# Mutations in a minibinder against a killing trait domain-containing protein

The target was a killing trait domain-containing protein from Pseudomonadota.

Target sequence: MADNTNTNAAIADMKREIAELSGLSLATGVILTQLLQKIASREMNPQASATTIVNNARAAIESFTSKAGSDPVMKARALDAVKQYEDQIRSVLRD

Starting binder sequence: SSEEEREELVKALINADDFGELEEIFSEVLKEGAKEKAKELVEAIISSEEVPPEKKFASAVGLHLVMRENGVPPKEQVEVLRSILKKV

A model of the two together, with the target as the first chain:
């Protein structure tokens, strides 16, 4: 009885922590996307600037993951995230 | 002086050829517990007319990743990035 109550409380705490971390990850992505938009929008050609920024970010991720000795899954997820941000940014800047 | 040190760090960040150099600079600043100094460096870079846009964005991403590597809590990482976004 008491063990089940303590286990349920621990599960609830873990669910709360997972939800918080997920929200913070999403917030980070939104903020970085908005920074990219601000930076690119100040340039003479915002679309070309956004492409350059994304290509540079991709190269930096490849360099960072090689230097840090990181997990191939982490590298693939980072590159996927850059692709998703690229698609989002291009959609906003097309107008 | 402190301002001269900041100017040297900004020049080093602008002239960094790869992410490894960016990482070293931000890691040193963060080891000193100078999160506000690191934030100010990124703000200066993004506000500069001399810095190409890819380096401006790379400085923000670099700070984020180095904060993560140095164990800065995720909430603080978000707060730093959000503050930069509002300032610039």
């Amino acid at each position: 009885m008491a063990d089940n109550t303590n286990t349920n409380a621990a599960i609830a705490d873990m669910k709360r922590e997972i939800a918080e971390l997920s929200g913070l990850s999403l917030a980070t992505g939104v903020i970085l996307t908005q920074l990219l938009q601000k930076i690119a929008s100040r340039e003479m050609n915002p679309q070309a600037s956004a492409t350059t920024i994304v290509n540079n970010a991709r190269a930096a991720i490849e360099s960072f993951t090689s230097k840090a000795g990181s997990d191939p899954v982490m590298k693939a997820r980072a590159l996927d995230a850059v692709k998703q941000y690229e698609d989002q940014i291009r959609s906003v800047l097309r107008d | 002086s402190s301002e001269e040190e900041r100017e040297e760090l900004v020049k080093a960040l602008i002239n960094a050829d790869d992410f490894g150099e960016l990482e070293e600079i931000f890691s040193e600043v963060l080891k000193e517990g100078a999160k506000e100094k690191a934030k100010e460096l990124v703000e200066a870079i993004i506000s500069s007319e001399e810095v190409p846009p890819e380096k401006k964005f790379a400085s923000a991403v670099g700070l984020h990743l180095v904060m993560r590597e140095n164990g800065v809590p995720p909430k603080e990482q978000v707060e730093v990035l959000r503050s930069i976004l509002k300032k610039v």

All structures and binding changes were predicted computationally, and none was confirmed by measurement.

Trial 1. The starting binder, the first template, received E to Q at position 23, K to N at 56 and H to Y at 64. The original residues respectively grazed target K67 and contacted I39 and T28. The complex was predicted to be much less stable. No reliable pose emerged, leaving the cause unclear.

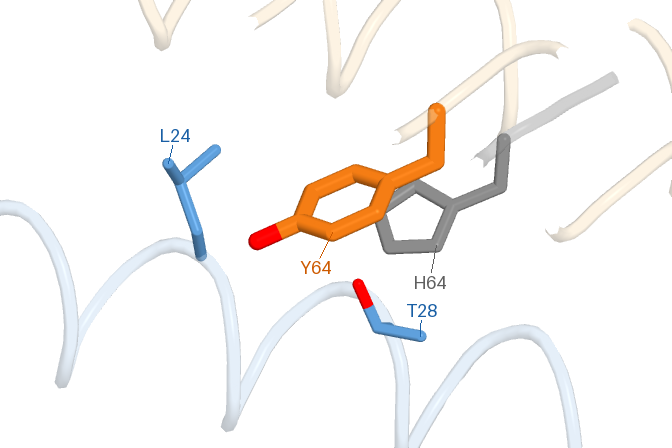
H to Y at position 64 near target L24 and T28, with the old side chain gray, the new one orange and target residues blue. Only one of the repeated predictions is pictured each time, with dashes for its possible hydrogen bonds; the description keeps to bonds found in a majority of the models.

Trial 2. The mutations were I to V at position 46, G to I at 62 and L to D at 85. Binder I46 had touched target I39, G62 had no steady partner, and L85 had rested against target I31, Q34, L35 and K38. Together they improved predicted binding, and this design became the template. Binder V46 lost its contact, I62 reached target A60, and D85 formed a salt bridge with target K38 while keeping a backbone hydrogen bond. The added packing and charge pairing probably outweighed the losses.

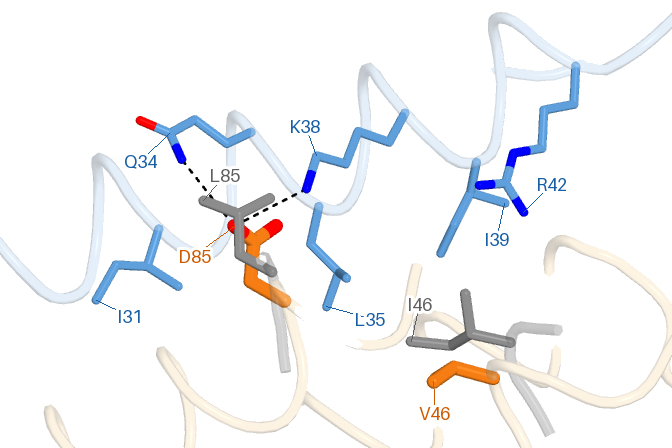
L to D at position 85 and I to V at 46, near target K38 and I39.

Trial 3. P to Q at position 53, F to V at 57 and V to W at 66 were combined. Binder P53 had contacted target E43 and I53, F57 target L32, L35, L36, I39, I53 and A57, and V66 target F64. Predicted affinity fell sharply. The binder could not be placed confidently, perhaps because valine was too small for the phenylalanine's hydrophobic site.

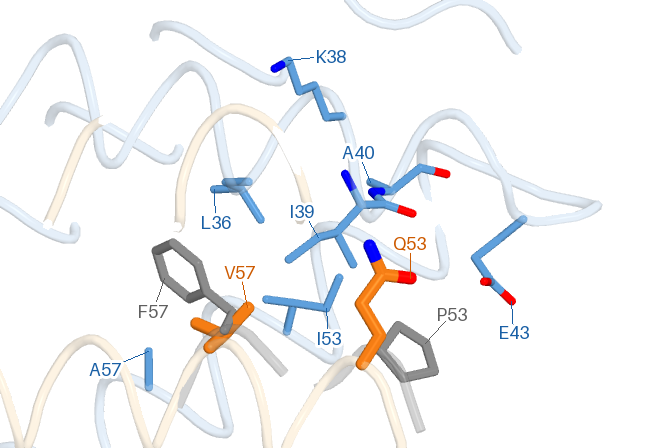
F to V at position 57 and P to Q at 53, overlaid on the template pose near target I39, E43 and I53.

Trial 4. V to A at position 61, L to R at 65 and V to S at 78 replaced residues that together touched target I61, F64, L24 and A27. The set greatly hurt modelled binding. No dependable pose was found; smaller or charged side chains probably suited these nonpolar surfaces poorly.

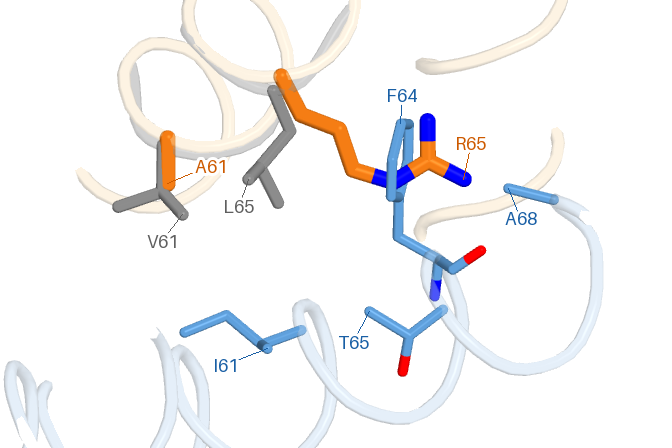
L to R at position 65 and V to A at 61, overlaid on the template pose near target I61 and F64.

Trial 5. The template received F to V at position 57, R to M at 68 and D to S at 85. The old residues had respectively covered the patch around target L36, brushed M74 and paired with K38. Computed binding shifted very unfavorably. The pose was uncertain, plausibly because both aromatic bulk and a salt bridge were removed.

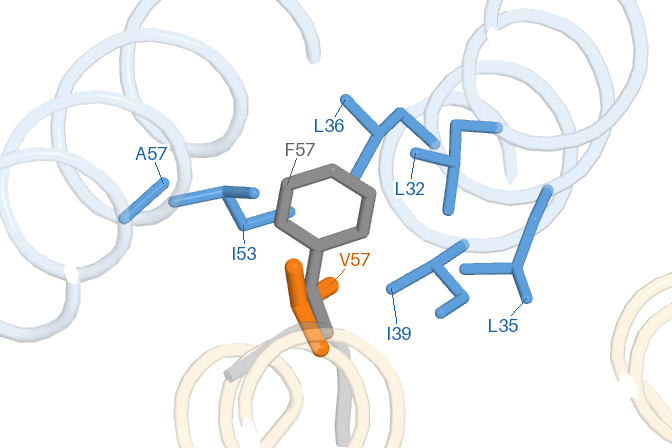
F to V at position 57, near target L32, L36 and I39.

Trial 6. The mutations were F to H at position 19, L to M at 22 and R to Q at 82. Binder F19 had contacted target N56, A59, A60 and S63, L22 had no steady contact, and R82 had grazed target I31. The complex was predicted to be more stable, and this design became the template. Binder H19 hydrogen-bonded to target N56, Q82 settled against target I31, and M22 remained without a partner. Binder E54 gained a backbone hydrogen bond to target N56, although V61 lost target I61. Better polar pairing with the asparagine may have contributed.

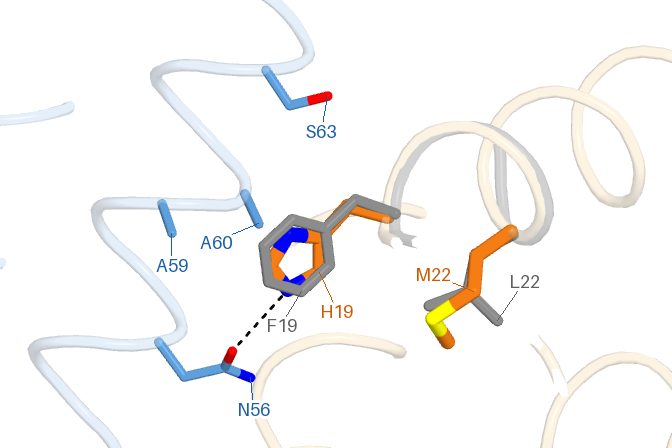
F to H at position 19 and L to M at 22, with target N56, A59 and A60.

Trial 7. P to I at position 53, K to E at 56 and I to L at 62 altered residues touching target E43 and I53, I39 (marginally) and A60, respectively. The combination was a setback for predicted binding. Binder E56 formed a salt bridge with target R42, but E54 and V88 lost backbone hydrogen bonds to target N56 and R42, which possibly cost more.

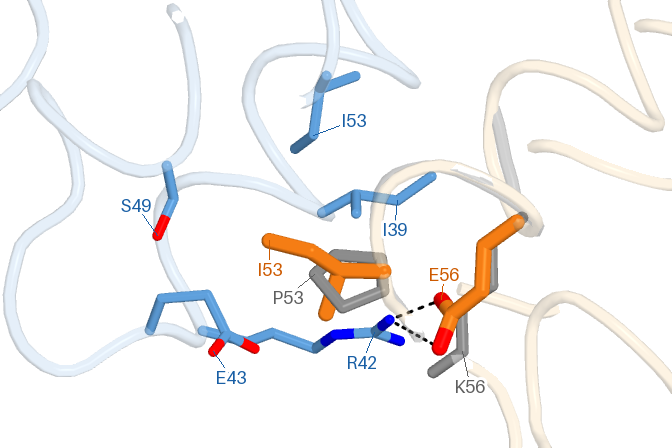
P to I at position 53 and K to E at 56, near target I39, R42 and E43.

Trial 8. L to I at position 65, K to P at 75 and Q to R at 82 replaced residues contacting target I61 and F64, L24, and I31, respectively. Predicted affinity was greatly lowered. Binder I65 no longer reached target I61, and R82 only skimmed target I31. Looser packing was a likely contributor, and proline may have strained its helix.

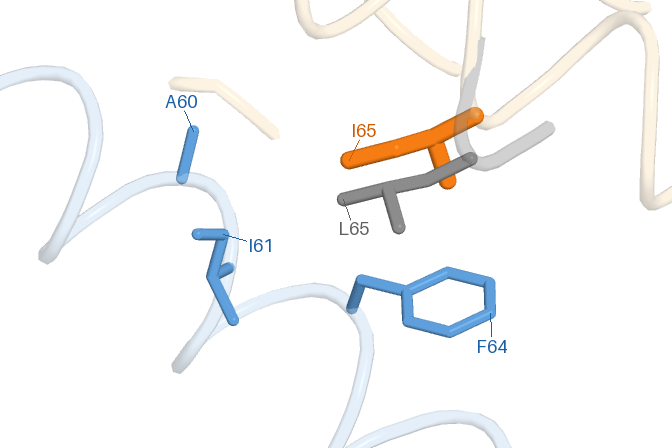
L to I at position 65, near target I61 and F64.

Trial 9. The template received K to L at position 56, L to D at 65 and K to P at 75. The lysines had grazed target I39 and contacted L24, while the leucine lay against target I61 and F64. Modelled binding suffered badly. No reliable pose remained, consistent with a penalty for placing charge against hydrophobic side chains.

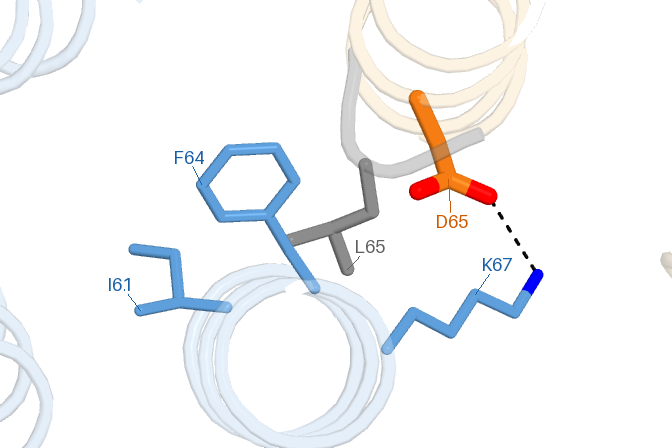
L to D at position 65, near target I61, F64 and K67.

Trial 10. The mutations were E to K at position 54, E to D at 69 and D to L at 85. Binder E54 had touched target T52, I53 and N56, E69 target F64, and D85 target K38. Predicted binding shifted unfavorably. Binder K54 lost target T52, and L85 regained its earlier packing without the salt bridge, again suggesting that target K38 favored an acidic partner.

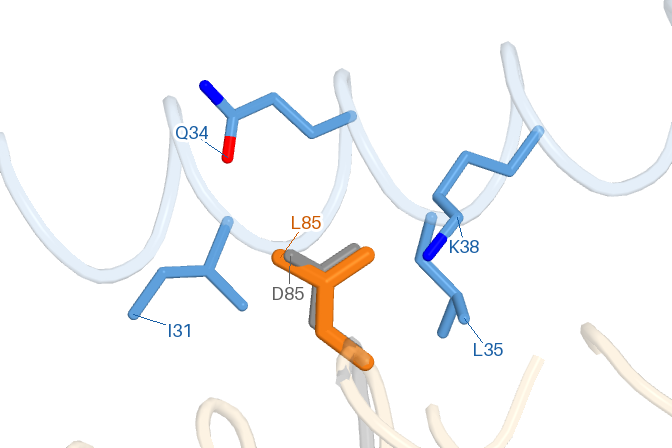
D to L at position 85, near target I31, Q34, L35 and K38.

Trial 11. G to A at position 20, K to A at 75 and V to R at 78 were combined. The glycine had brushed target S63, the other two had contacted target L24, and the valine also A27. The modelled complex was far less stable. Binder A75 made no steady contact and R78 scarcely reached target L24, so lost packing there was a plausible cause.

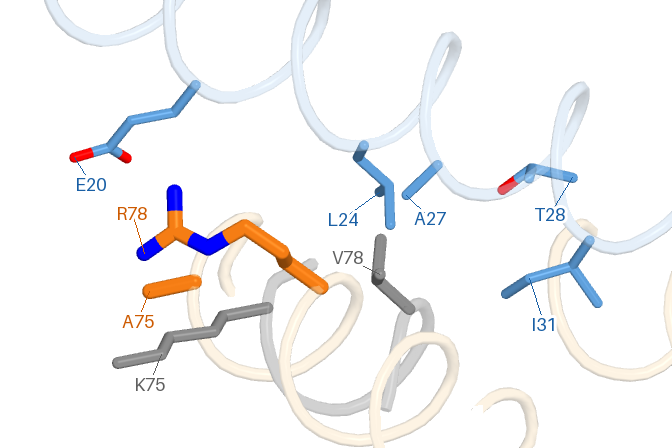
V to R at position 78 and K to A at 75, near target L24 and A27.

Trial 12. The template received H to F at position 19, E to I at 23 and V to A at 66. Binder H19 had bonded to target N56, and V66 had grazed target F64. Binder E23 had hydrogen-bonded to target S63 and the F64 backbone and formed a salt bridge with K67. Predicted binding suffered a large setback. Binder F19 and I23 still packed against the target but lacked these polar bonds, which probably mattered.

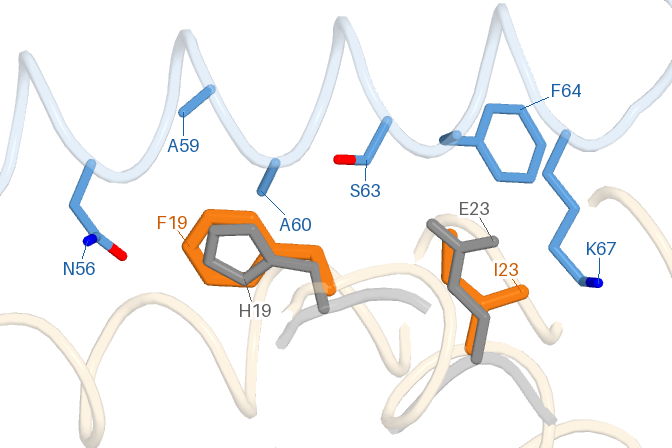
H to F at position 19 and E to I at 23, near target N56, S63, F64 and K67.

Trial 13. E to M at position 23, F to V at 57 and E to P at 69 replaced two glutamates touching target F64 and the phenylalanine over target L36 and its neighbors. Computed affinity dropped steeply. No pose was trustworthy; lost polar bonds, reduced packing and a helix-breaking proline could each have contributed.

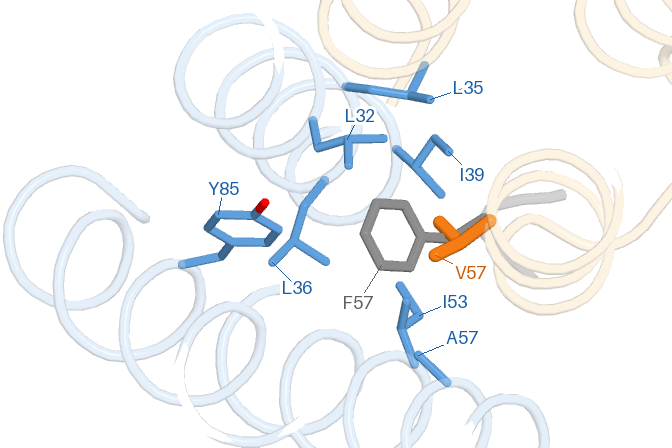
F to V at position 57, overlaid on the template pose near target L32, L36 and I39.

Trial 14. H to P at position 19, R to Q at 68 and Q to A at 82 altered partners of target N56, M74 and I31, respectively. The set hurt predicted binding. Both hydrogen bonds to target N56 disappeared and the other two contacts became marginal, which likely explained the decline.

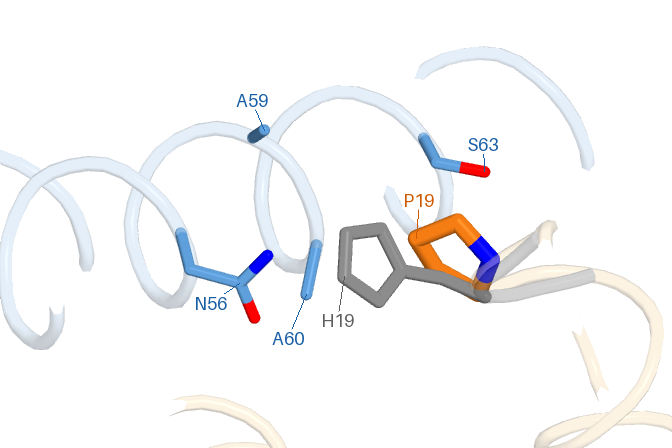
H to P at position 19, near target N56, A60 and S63.

Trial 15. The mutations were G to N at position 20, F to W at 57 and V to Y at 88. Binder G20 had grazed target S63, F57 had covered the hydrophobic patch, and V88 had contacted target L35, K38 and R42. Modelled binding shifted strongly for the worse. All three new residues gained contacts, although binder E23 lost its bond to the target F64 backbone. The contacts did not readily explain so large a loss.

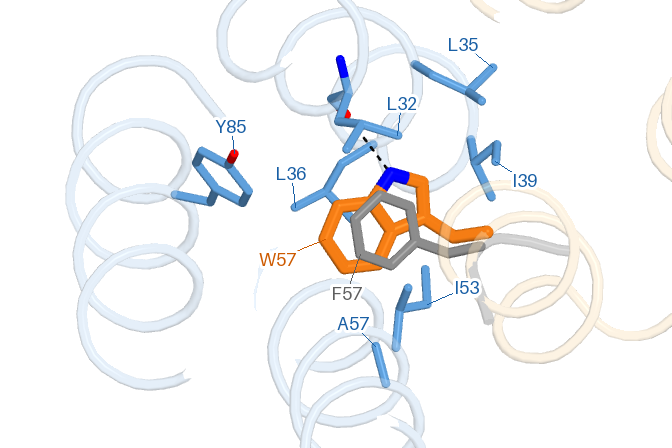
F to W at position 57, near target L32, L36, I53 and Y85.

Trial 16. H to Y at position 19, K to F at 56 and V to F at 78 were combined. Binder H19 had bonded to target N56, K56 had brushed target I39, and V78 had touched target L24 and A27. The complex was predicted to be much less stable. Binder Y19 kept the bond and F56 gained packing, but F78 traded target L24 for I31, and binder E23 and E54 each lost a hydrogen bond. The larger rings may have displaced neighboring contacts.

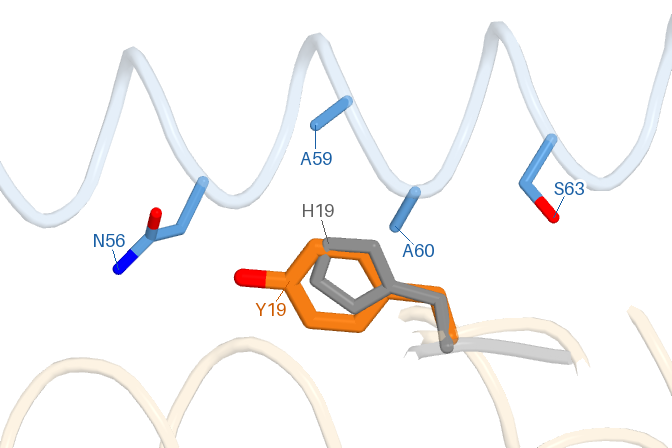
H to Y at position 19, near target N56, A59 and A60.

Trial 17. V to F at position 66, I to Y at 84 and D to T at 85 replaced residues that respectively grazed target F64, grazed L35 and paired with K38. This was a major setback for predicted binding. Both rings made firmer contacts, but the salt bridge to target K38 vanished and packing on target L21, L24 and I61 diminished, possibly outweighing the gains.

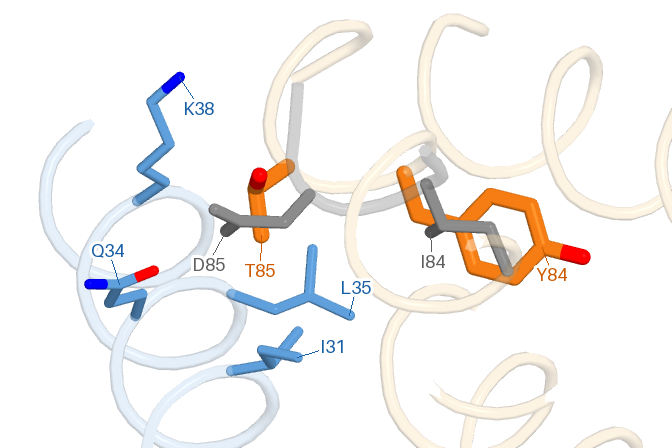
D to T at position 85 and I to Y at 84, near target Q34, L35 and K38.

The best design carried the mutations of trials 2 and 6 and was predicted to bind far better than the starting binder, with a confidently modelled interface.

Final sequence: SSEEEREELVKALINADDHGEMEEIFSEVLKEGAKEKAKELVEAIVSSEEVPPEKKFASAVILHLVMRENGVPPKEQVEVLQSIDKKV

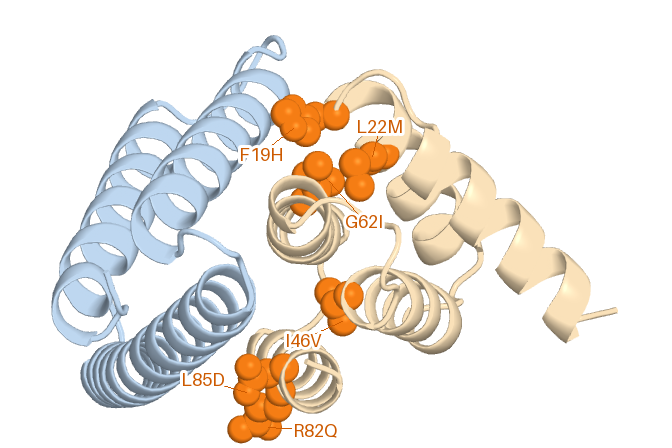
The final complex, with the target pale blue, the binder pale orange and side chains that differ from the start as orange spheres.

Because mutations were never tested singly, preferences at individual positions remained inferences. The predictions favored a closely fitted hydrophobic face on the binder: F57 on the patch around target L32, L36 and I39, I62 on target A60, L65 on target I61 and F64, and compact V78 on target L24 and A27. Around it they favored matched polar groups, with binder H19 and E54 bonding to target N56, acidic E23 to target S63 and K67, and acidic D85 to target K38. They disfavored sets that shrank or enlarged binder F57, put charge at 65 or 78, removed those polar partners, or added prolines or bulky rings, even when the new side chains touched more of the target.